Substitutions in a nanobody against a MarR family transcriptional regulator

Target, a MarR family transcriptional regulator: MSTETGHAGIVHWRRSIWNGTRCQPVLATLRPGELHLRDRSLGSVLRVDPRTVTGRLTRLGTLLLAVDGRRWALVGRGASVSPSPSAEQHRVLEQAGPGTAAAGGLMDTLLNDGALALMRDWHTRLADAGARLR

Starting nanobody and first reference, numbered sequentially along the chain: ELQLVESGGGLVQAGGSLTVSCAASGDIDIILVMGWSRQAPGKERELVAEIFWDGGTKYADTVKGRFTISRDNAKNTLYLQMNSLKPEDTAMYYCAAQYDTPRGTISNHWGQGTQVTVSG

Folding the sequences together gives this model.
Amino acid sequence: MSTETGHAGIVHWRRSIWNGTRCQPVLATLRPGELHLRDRSLGSVLRVDPRTVTGRLTRLGTLLLAVDGRRWALVGRGASVSPSPSAEQHRVLEQAGPGTAAAGGLMDTLLNDGALALMRDWHTRLADAGARLR
Amino acid sequence: ELQLVESGGGLVQAGGSLTVSCAASGDIDIILVMGWSRQAPGKERELVAEIFWDGGTKYADTVKGRFTISRDNAKNTLYLQMNSLKPEDTAMYYCAAQYDTPRGTISNHWGQGTQVTVSG
């Protein structure tokens, strides 16, 4: 069987209007039939079939998703006041193996092109997995 | 730059209705979520209602069934229709927006507020 059974990366979740600019880093994994987002402690915050997801990518690189009456705004780079990804999240990402779609090193995420490219990649992958995205 | 200007506040008797408005101008196509908050004297500011990019809404339990948030995209105006008003709804009402920024950062913005006073 192919080693290409899934995709993993860190994206940043903008939880609500009342949290200011803070984002929460989430470990996103995508396998056939499953999109899974886990928080800094690896707690599950979203686990759904991508075919149930709708959304769009904005011109500035925010991936807007809706699923089961919930709304998710995901971005490729957190604000400076946001927590960094946890050691636990990194460990799982490293175990996912080479070819993960992480935005690369710190310099890549500091550049606008790196964060936007990351979210374009997630948009494409989710659409390929059956999400209805614009 | 994004600007938010509230209007429509005033004095109303308990049981009455009032609509407050928030006109948005500037770079409005970066707005993802709009909402209303309120602050009564001596109290912390609280969320009242939100309207999301897809038209979905969310309300505080204290106003659910009485208040309706809506947005007129042609006029770039957010509304809060308030029915069955109670004295405890007396507060300064603030419009707020969450908007998109380059590099994935988000900023909140809100206006100066409009006073709603419910007597009776």
């Amino acid at each position: 069987m192919s080693t290409e059974t899934g995709h993993a990366g860190i994206v940043h979740w903008r939880r609500s209007i009342w949290n200011g600019t803070r984002c929460q880093p989430v470990l996103a994994t995508l396998r056939p039939g499953e999109l899974h987002l886990r928080d800094r402690s690896l707690g599950s915050v979203l686990r759904v079939d991508p075919r149930t997801v709708t959304g769009r990518l904005t011109r500035l690189g925010t991936l807007l998703l809706a699923v089961d009456g919930r709304r998710w705004a995901l971005v490729g780079r957190g604000a400076s006041v946001s927590p960094s990804p946890s050691a636990e999240q990194h460990r799982v990402l490293e175990q996912a193996g080479p070819g993960t779609a992480a935005a690369g090193g710190l310099m890549d995420t500091l550049l606008n092109d790196g964060a936007l490219a990351l979210m374009r990649d997630w948009h494409t992958r989710l659409a390929d997995a059956g999400a209805r995205l614009r | 730059e994004l600007q938010l200007v509230e209007s429509g506040g005033g004095l109303v008797q308990a049981g009455g209705s009032l609509t407050v408005s928030c006109a948005a101008s500037g770079d409005i196509d970066i707005i993802l979520v709009m909402g209303w908050s309120r602050q009564a004297p001596g109290k912390e500011r609280e969320l009242v209602a939100e309207i999301f990019w897809d038209g979905g809404t969310k309300y505080a339990d204290t106003v659910k069934g009485r208040f309706t948030i809506s947005r007129d995209n042609a006029k770039n105006t957010l509304y809060l229709q308030m029915n069955s008003l109670k004295p405890e709804d007396t507060a300064m009402y603030y419009c707020a927006a969450q908007y998109d920024t380059p590099r994935g950062t988000i900023s909140n913005h809100w206006g100066q507020g409009t006073q709603v006073t419910v007597s009776g």

All structures and binding outcomes here come from computation, not from measurement.

1. Problem: Is changing the binder's aspartate 54 to glutamate predicted to be deleterious to binding? Solution: Yes, severely, so the reference stays. In CDR2, Asp54 lies against target Arg71 and forms a salt bridge with it, whereas the mutant cannot be placed reliably. The charge is unchanged, so the extra length is the likely fault.

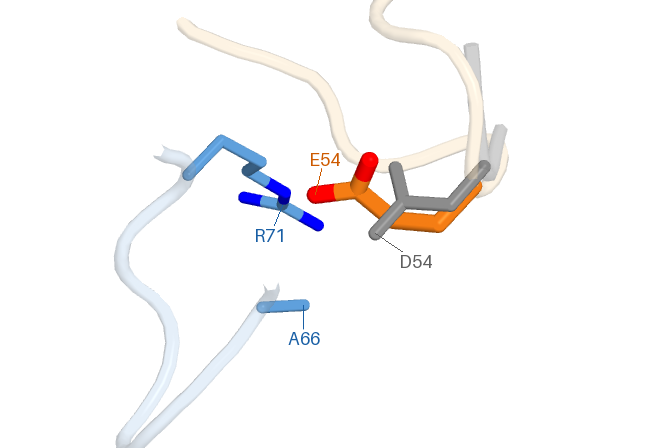
Aspartate 54 to glutamate, overlaid on the reference pose, with the old side chain gray, the new one orange, and target Ala66 and Arg71 blue. The close-ups each come from a single predicted structure, whose polar contacts are dashed; only those that persist from model to model count as bonds in the text.

2. Problem: Does glutamine 98 to aspartate, in CDR3, give the binder better predicted affinity than the reference? Solution: Yes, and this mutant becomes the reference. Gln98 hydrogen-bonds to the backbone of target Ser16. Asp98 trades that bond for a salt bridge with target Arg14 while staying against Ile17, and binder Leu32 gains contact with target Thr62. A short acid probably suits this spot beside the arginine.

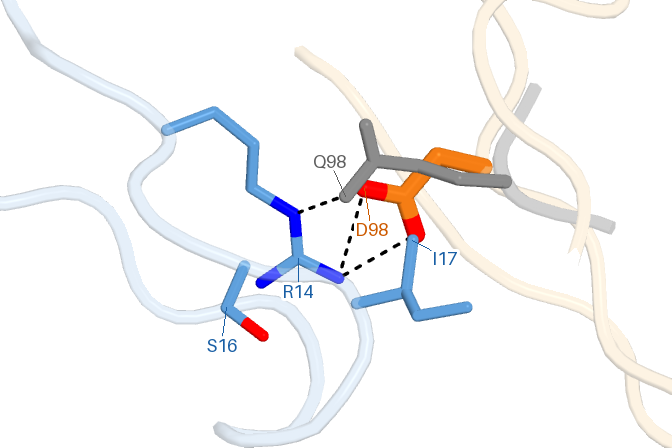
Glutamine 98 to aspartate, with target Arg14, Ser16 and Ile17.

3. Problem: What would you expect aspartate 100 to histidine, in CDR3, to do to binding strength, if anything? Solution: Probably weaken it, by prediction, so the reference stands. Asp100 hydrogen-bonds to target Thr58 and Thr62 and touches Leu60. His100 rests on target Leu60, Gly61 and Thr62 but bonds only to Thr62. The lost bond may outweigh the added packing, including new contacts from binder Asp29 and Ile30.

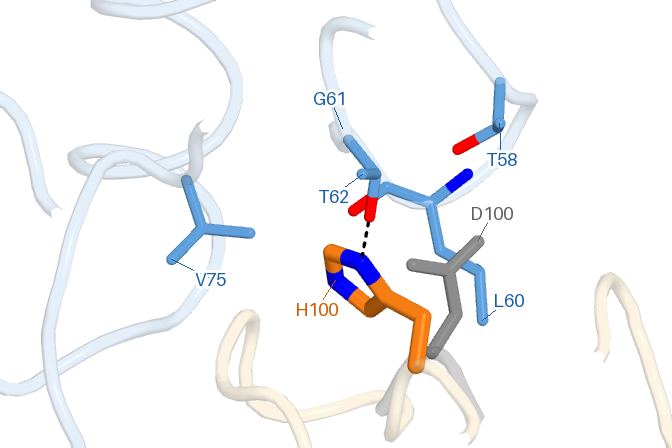
Aspartate 100 to histidine, with target Thr58, Leu60, Gly61 and Thr62.

4. Problem: Would threonine 105 to serine, in CDR3, make a stronger or a weaker candidate? Solution: Neither; predicted binding is about equal, and Thr105 stays. Its hydrogen bonds to the backbone of target Arg77 and Ala79 fade to marginal contact with serine, and binder Leu32 leaves target Thr62. A new backbone hydrogen bond from binder Ile106 to target Arg14 may compensate.

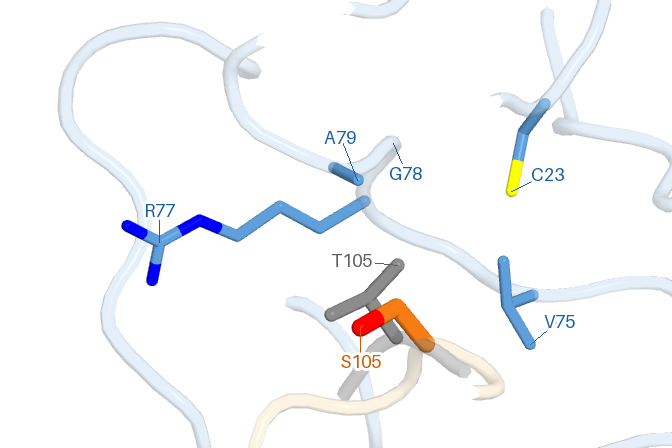
Threonine 105 to serine, with target Arg77 and Ala79.

5. Problem: Are glycine 104 to leucine and asparagine 108 to glycine, together in CDR3, deleterious to modelled binding? Solution: Yes, greatly, and neither is kept. In the reference, Gly104 shares a backbone-to-backbone hydrogen bond with target Arg77, while Asn108 only grazes target Arg14, Ile17, Gly20 and Thr21. The mutant has no dependable pose. Removing one glycine and adding another may reshape the loop, but neither substitution can be blamed alone.

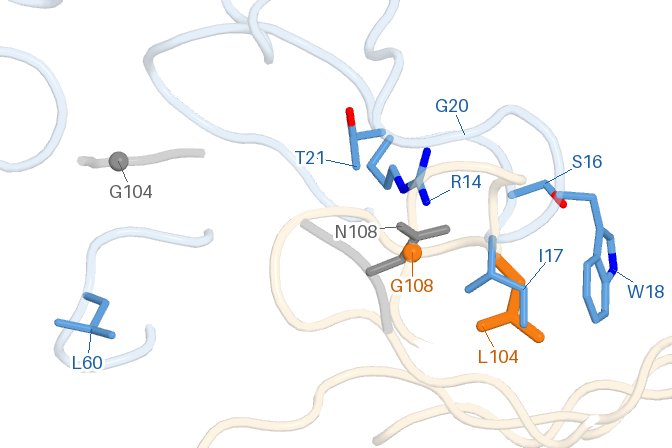
Glycine 104 to leucine and asparagine 108 to glycine, overlaid on the reference pose, with target Arg14, Ile17, Gly20, Thr21 and Leu60.

6. Problem: Does aspartate 98 to arginine give the binder better computed affinity than the reference? Solution: No, far poorer, so Asp98 stays. It pairs with target Arg14 and touches Ile17, while the mutant's placement is uncertain. A long, positive side chain plausibly crowds the site and repels that arginine.

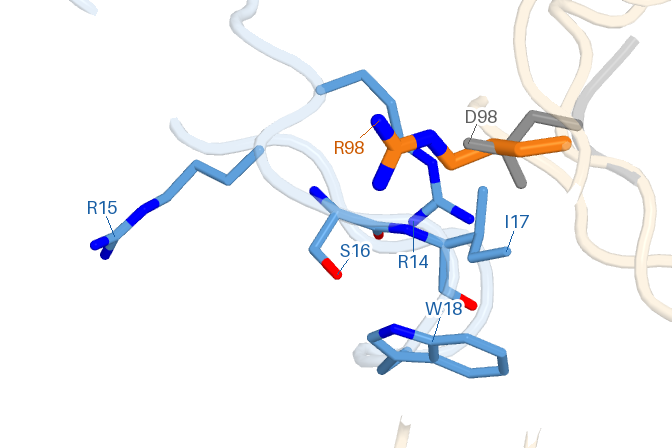
Aspartate 98 to arginine, overlaid on the reference pose, with target Arg14 and Ile17.

7. Problem: What effect on binding, if any, would you expect from tryptophan 53 to phenylalanine in CDR2? Solution: A large weakening is predicted, and the reference is unchanged. Trp53 spans target Leu64, Arg71, Trp72 and Ala73, but Phe53 reaches only Leu64 and Leu65. The smaller ring seems to cover too little of this patch. A new salt bridge from binder Asp27 to target Arg59 and a hydrogen bond from binder Glu50 to target Trp18 do not make up the loss.

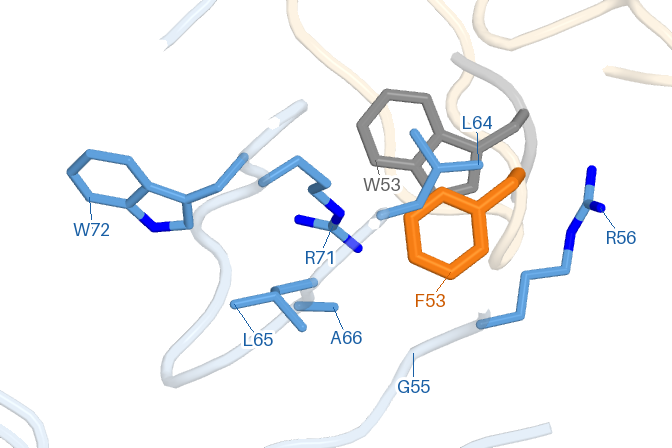
Tryptophan 53 to phenylalanine, with target Leu64, Leu65, Arg71 and Trp72.

8. Problem: Would aspartate 100 to glutamate with arginine 103 to phenylalanine, both in CDR3, make a stronger or a weaker candidate? Solution: Stronger, as modelled, and both enter the reference. Glu100 keeps the hydrogen bonds to target Thr58 and Thr62 and the Leu60 contact, and now also packs against both threonines. Binder Arg103 merely brushes target Arg77 and Ala115, whereas the Phe103 backbone hydrogen-bonds to Arg77. Closer packing or less positive charge near that arginine could help, but their contributions cannot be separated.

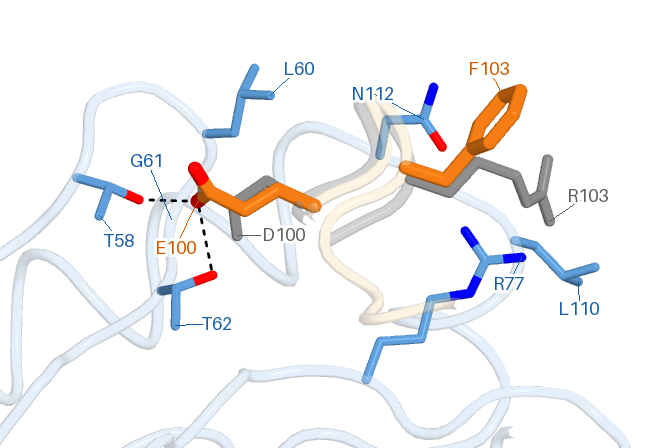
Aspartate 100 to glutamate and arginine 103 to phenylalanine, with target Thr58, Leu60, Thr62 and Arg77.

9. Problem: Is glycine 35 to alanine in CDR1, combined with aspartate 98 to serine in CDR3, predicted to be deleterious? Solution: Yes, and neither is carried forward. Gly35 scarcely meets target Ile17; Ala35 and Ser98 both lean on target Trp18. Ser98 hydrogen-bonds to the backbone of target Ile17 but lacks the Arg14 salt bridge. The binder also shifts, gaining some contacts and losing others, including that of its Trp53 with target Ala73. The missing bridge may matter, though either substitution could be responsible.

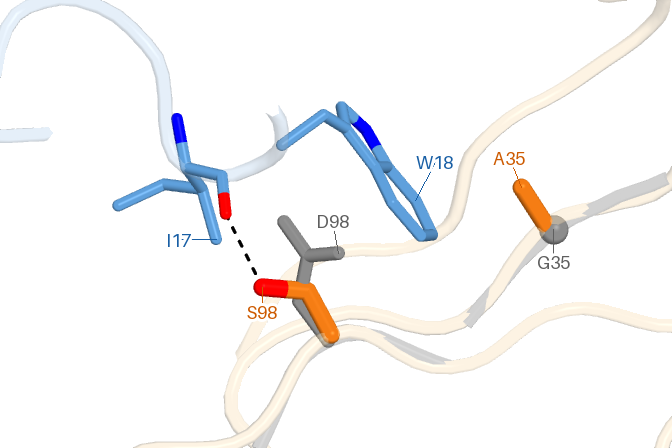
Glycine 35 to alanine and aspartate 98 to serine, with the reference overlaid on the new pose beside target Ile17 and Trp18.

10. Problem: Does aspartate 98 to lysine improve the binder's predicted affinity over the reference? Solution: No, it is far poorer, and Asp98 remains. The aspartate contacts target Arg14 and Ile17, but no trustworthy pose emerges with lysine. As with arginine, both length and charge look unsuitable.

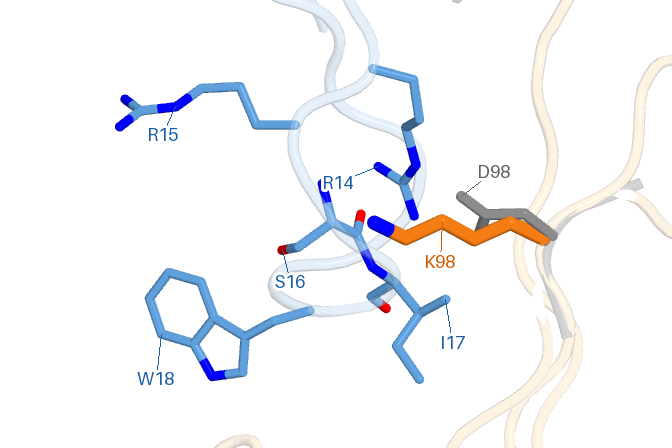
Aspartate 98 to lysine, overlaid on the reference pose, with target Arg14 and Ile17.

11. Problem: What would you expect asparagine 108 to aspartate, in CDR3, to do to binding strength? Solution: Probably nothing, according to the prediction, so Asn108 stays. Its glancing contacts with target Arg14, Ile17, Gly20 and Thr21 give way to hydrogen bonds from the Asp108 backbone and side chain to Thr21. The contacts do not explain why these bonds bring no gain.

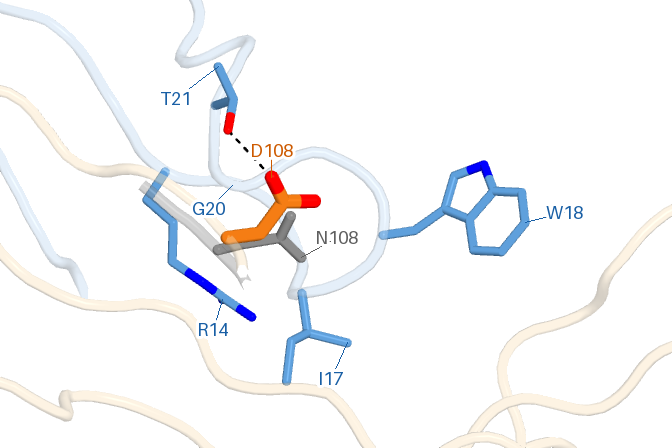
Asparagine 108 to aspartate, with target Arg14, Ile17, Gly20 and Thr21.

12. Problem: Would tryptophan 53 to tyrosine make the binder a stronger or a weaker candidate? Solution: Much weaker in the model, so the reference holds. Of the four target residues under Trp53, Tyr53 retains only Leu64. As with phenylalanine, a single ring appears unable to replace the broad indole.

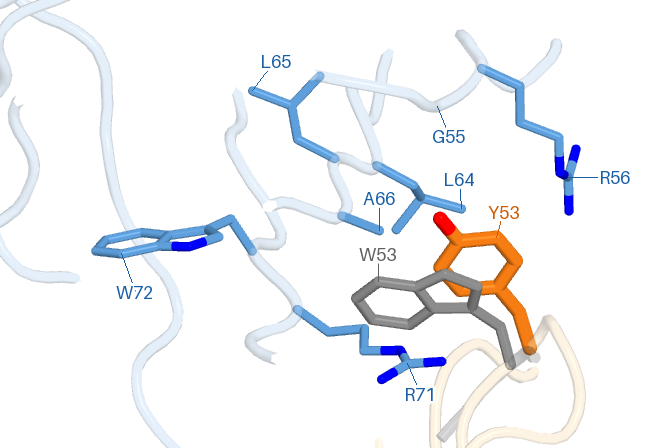
Tryptophan 53 to tyrosine, with target Leu64, Arg71 and Trp72.

13. Problem: Is phenylalanine 103 to tyrosine, in CDR3, deleterious to predicted binding? Solution: No, it is about neutral, and Phe103 stays. The backbone hydrogen bond to target Arg77 is replaced by packing against target Asn112, apparently an even exchange.

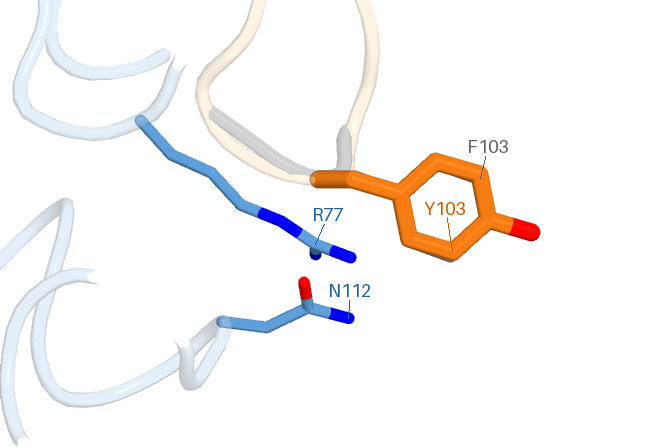
Phenylalanine 103 to tyrosine, with target Arg77 and Asn112.

14. Problem: Does valine 33 to methionine, in CDR1, give better computed affinity than the reference has? Solution: Yes, and the mutant becomes the reference. Val33 touches target Ile17, while Met33 reaches both Ser16 and Ile17. The longer, flexible side chain probably fits more fully against this target loop.

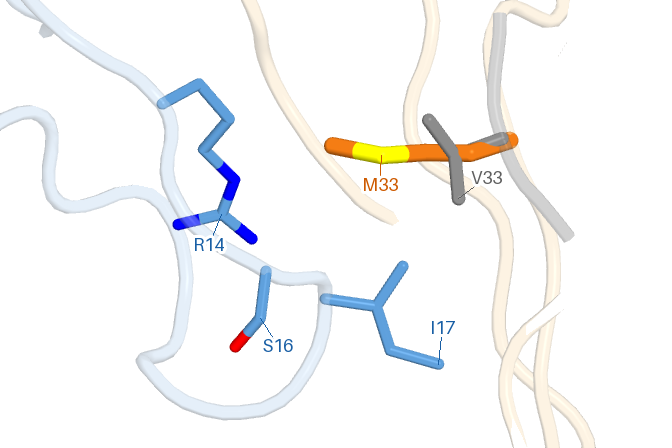
Valine 33 to methionine, with target Ser16 and Ile17.

15. Problem: How, if at all, would you expect the binder's aspartate 98 to glutamate substitution to alter binding? Solution: It is predicted to weaken it greatly, so Asp98 is kept. The aspartate bridges to target Arg14 and rests against Ile17, whereas the mutant cannot be positioned with confidence. Negative charge alone seems insufficient; the side chain probably must also be short.

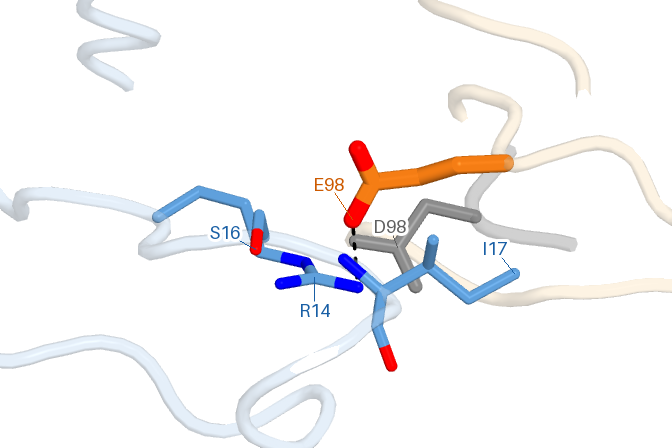
Aspartate 98 to glutamate, with target Arg14, Ser16 and Ile17.

The best design overall is mutant 14, which carries valine 33 to methionine, glutamine 98 to aspartate, aspartate 100 to glutamate and arginine 103 to phenylalanine. Its interface is modelled with confidence, and it is predicted to bind far better than the starting nanobody.

Final sequence: ELQLVESGGGLVQAGGSLTVSCAASGDIDIILMMGWSRQAPGKERELVAEIFWDGGTKYADTVKGRFTISRDNAKNTLYLQMNSLKPEDTAMYYCAADYETPFGTISNHWGQGTQVTVSG

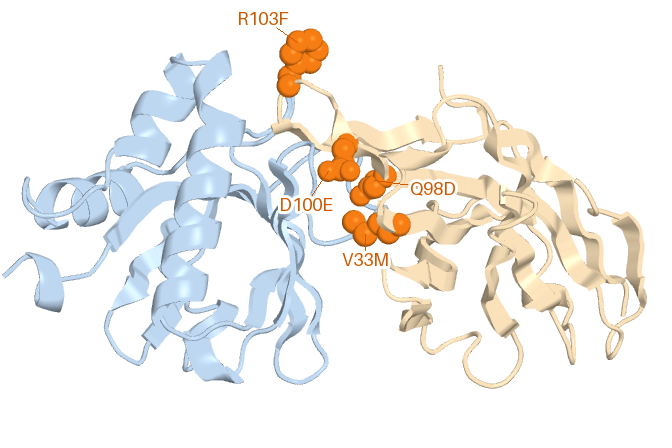
The whole final complex, with the target pale blue, the binder pale orange and the side chains that differ from the start as orange spheres.

Against this target, the predictions favor short acids at binder positions 54 and 98, paired with target Arg71 and Arg14 respectively, and tryptophan at 53, spread over target Leu64, Arg71, Trp72 and Ala73. They prefer methionine to valine at binder position 33, beside target Ser16 and Ile17. They also favor binder Glu100, bonded to target Thr58 and Thr62, in combination with phenylalanine or tyrosine at 103. Serine at binder position 105 and aspartate at 108 are tolerated without gain.

In the binder, the predictions disfavor glutamate at 54 or 98, long positive side chains at 98, smaller aromatic rings at 53 and histidine at 100, as well as the pairings of Leu104 with Gly108 and Ala35 with Ser98.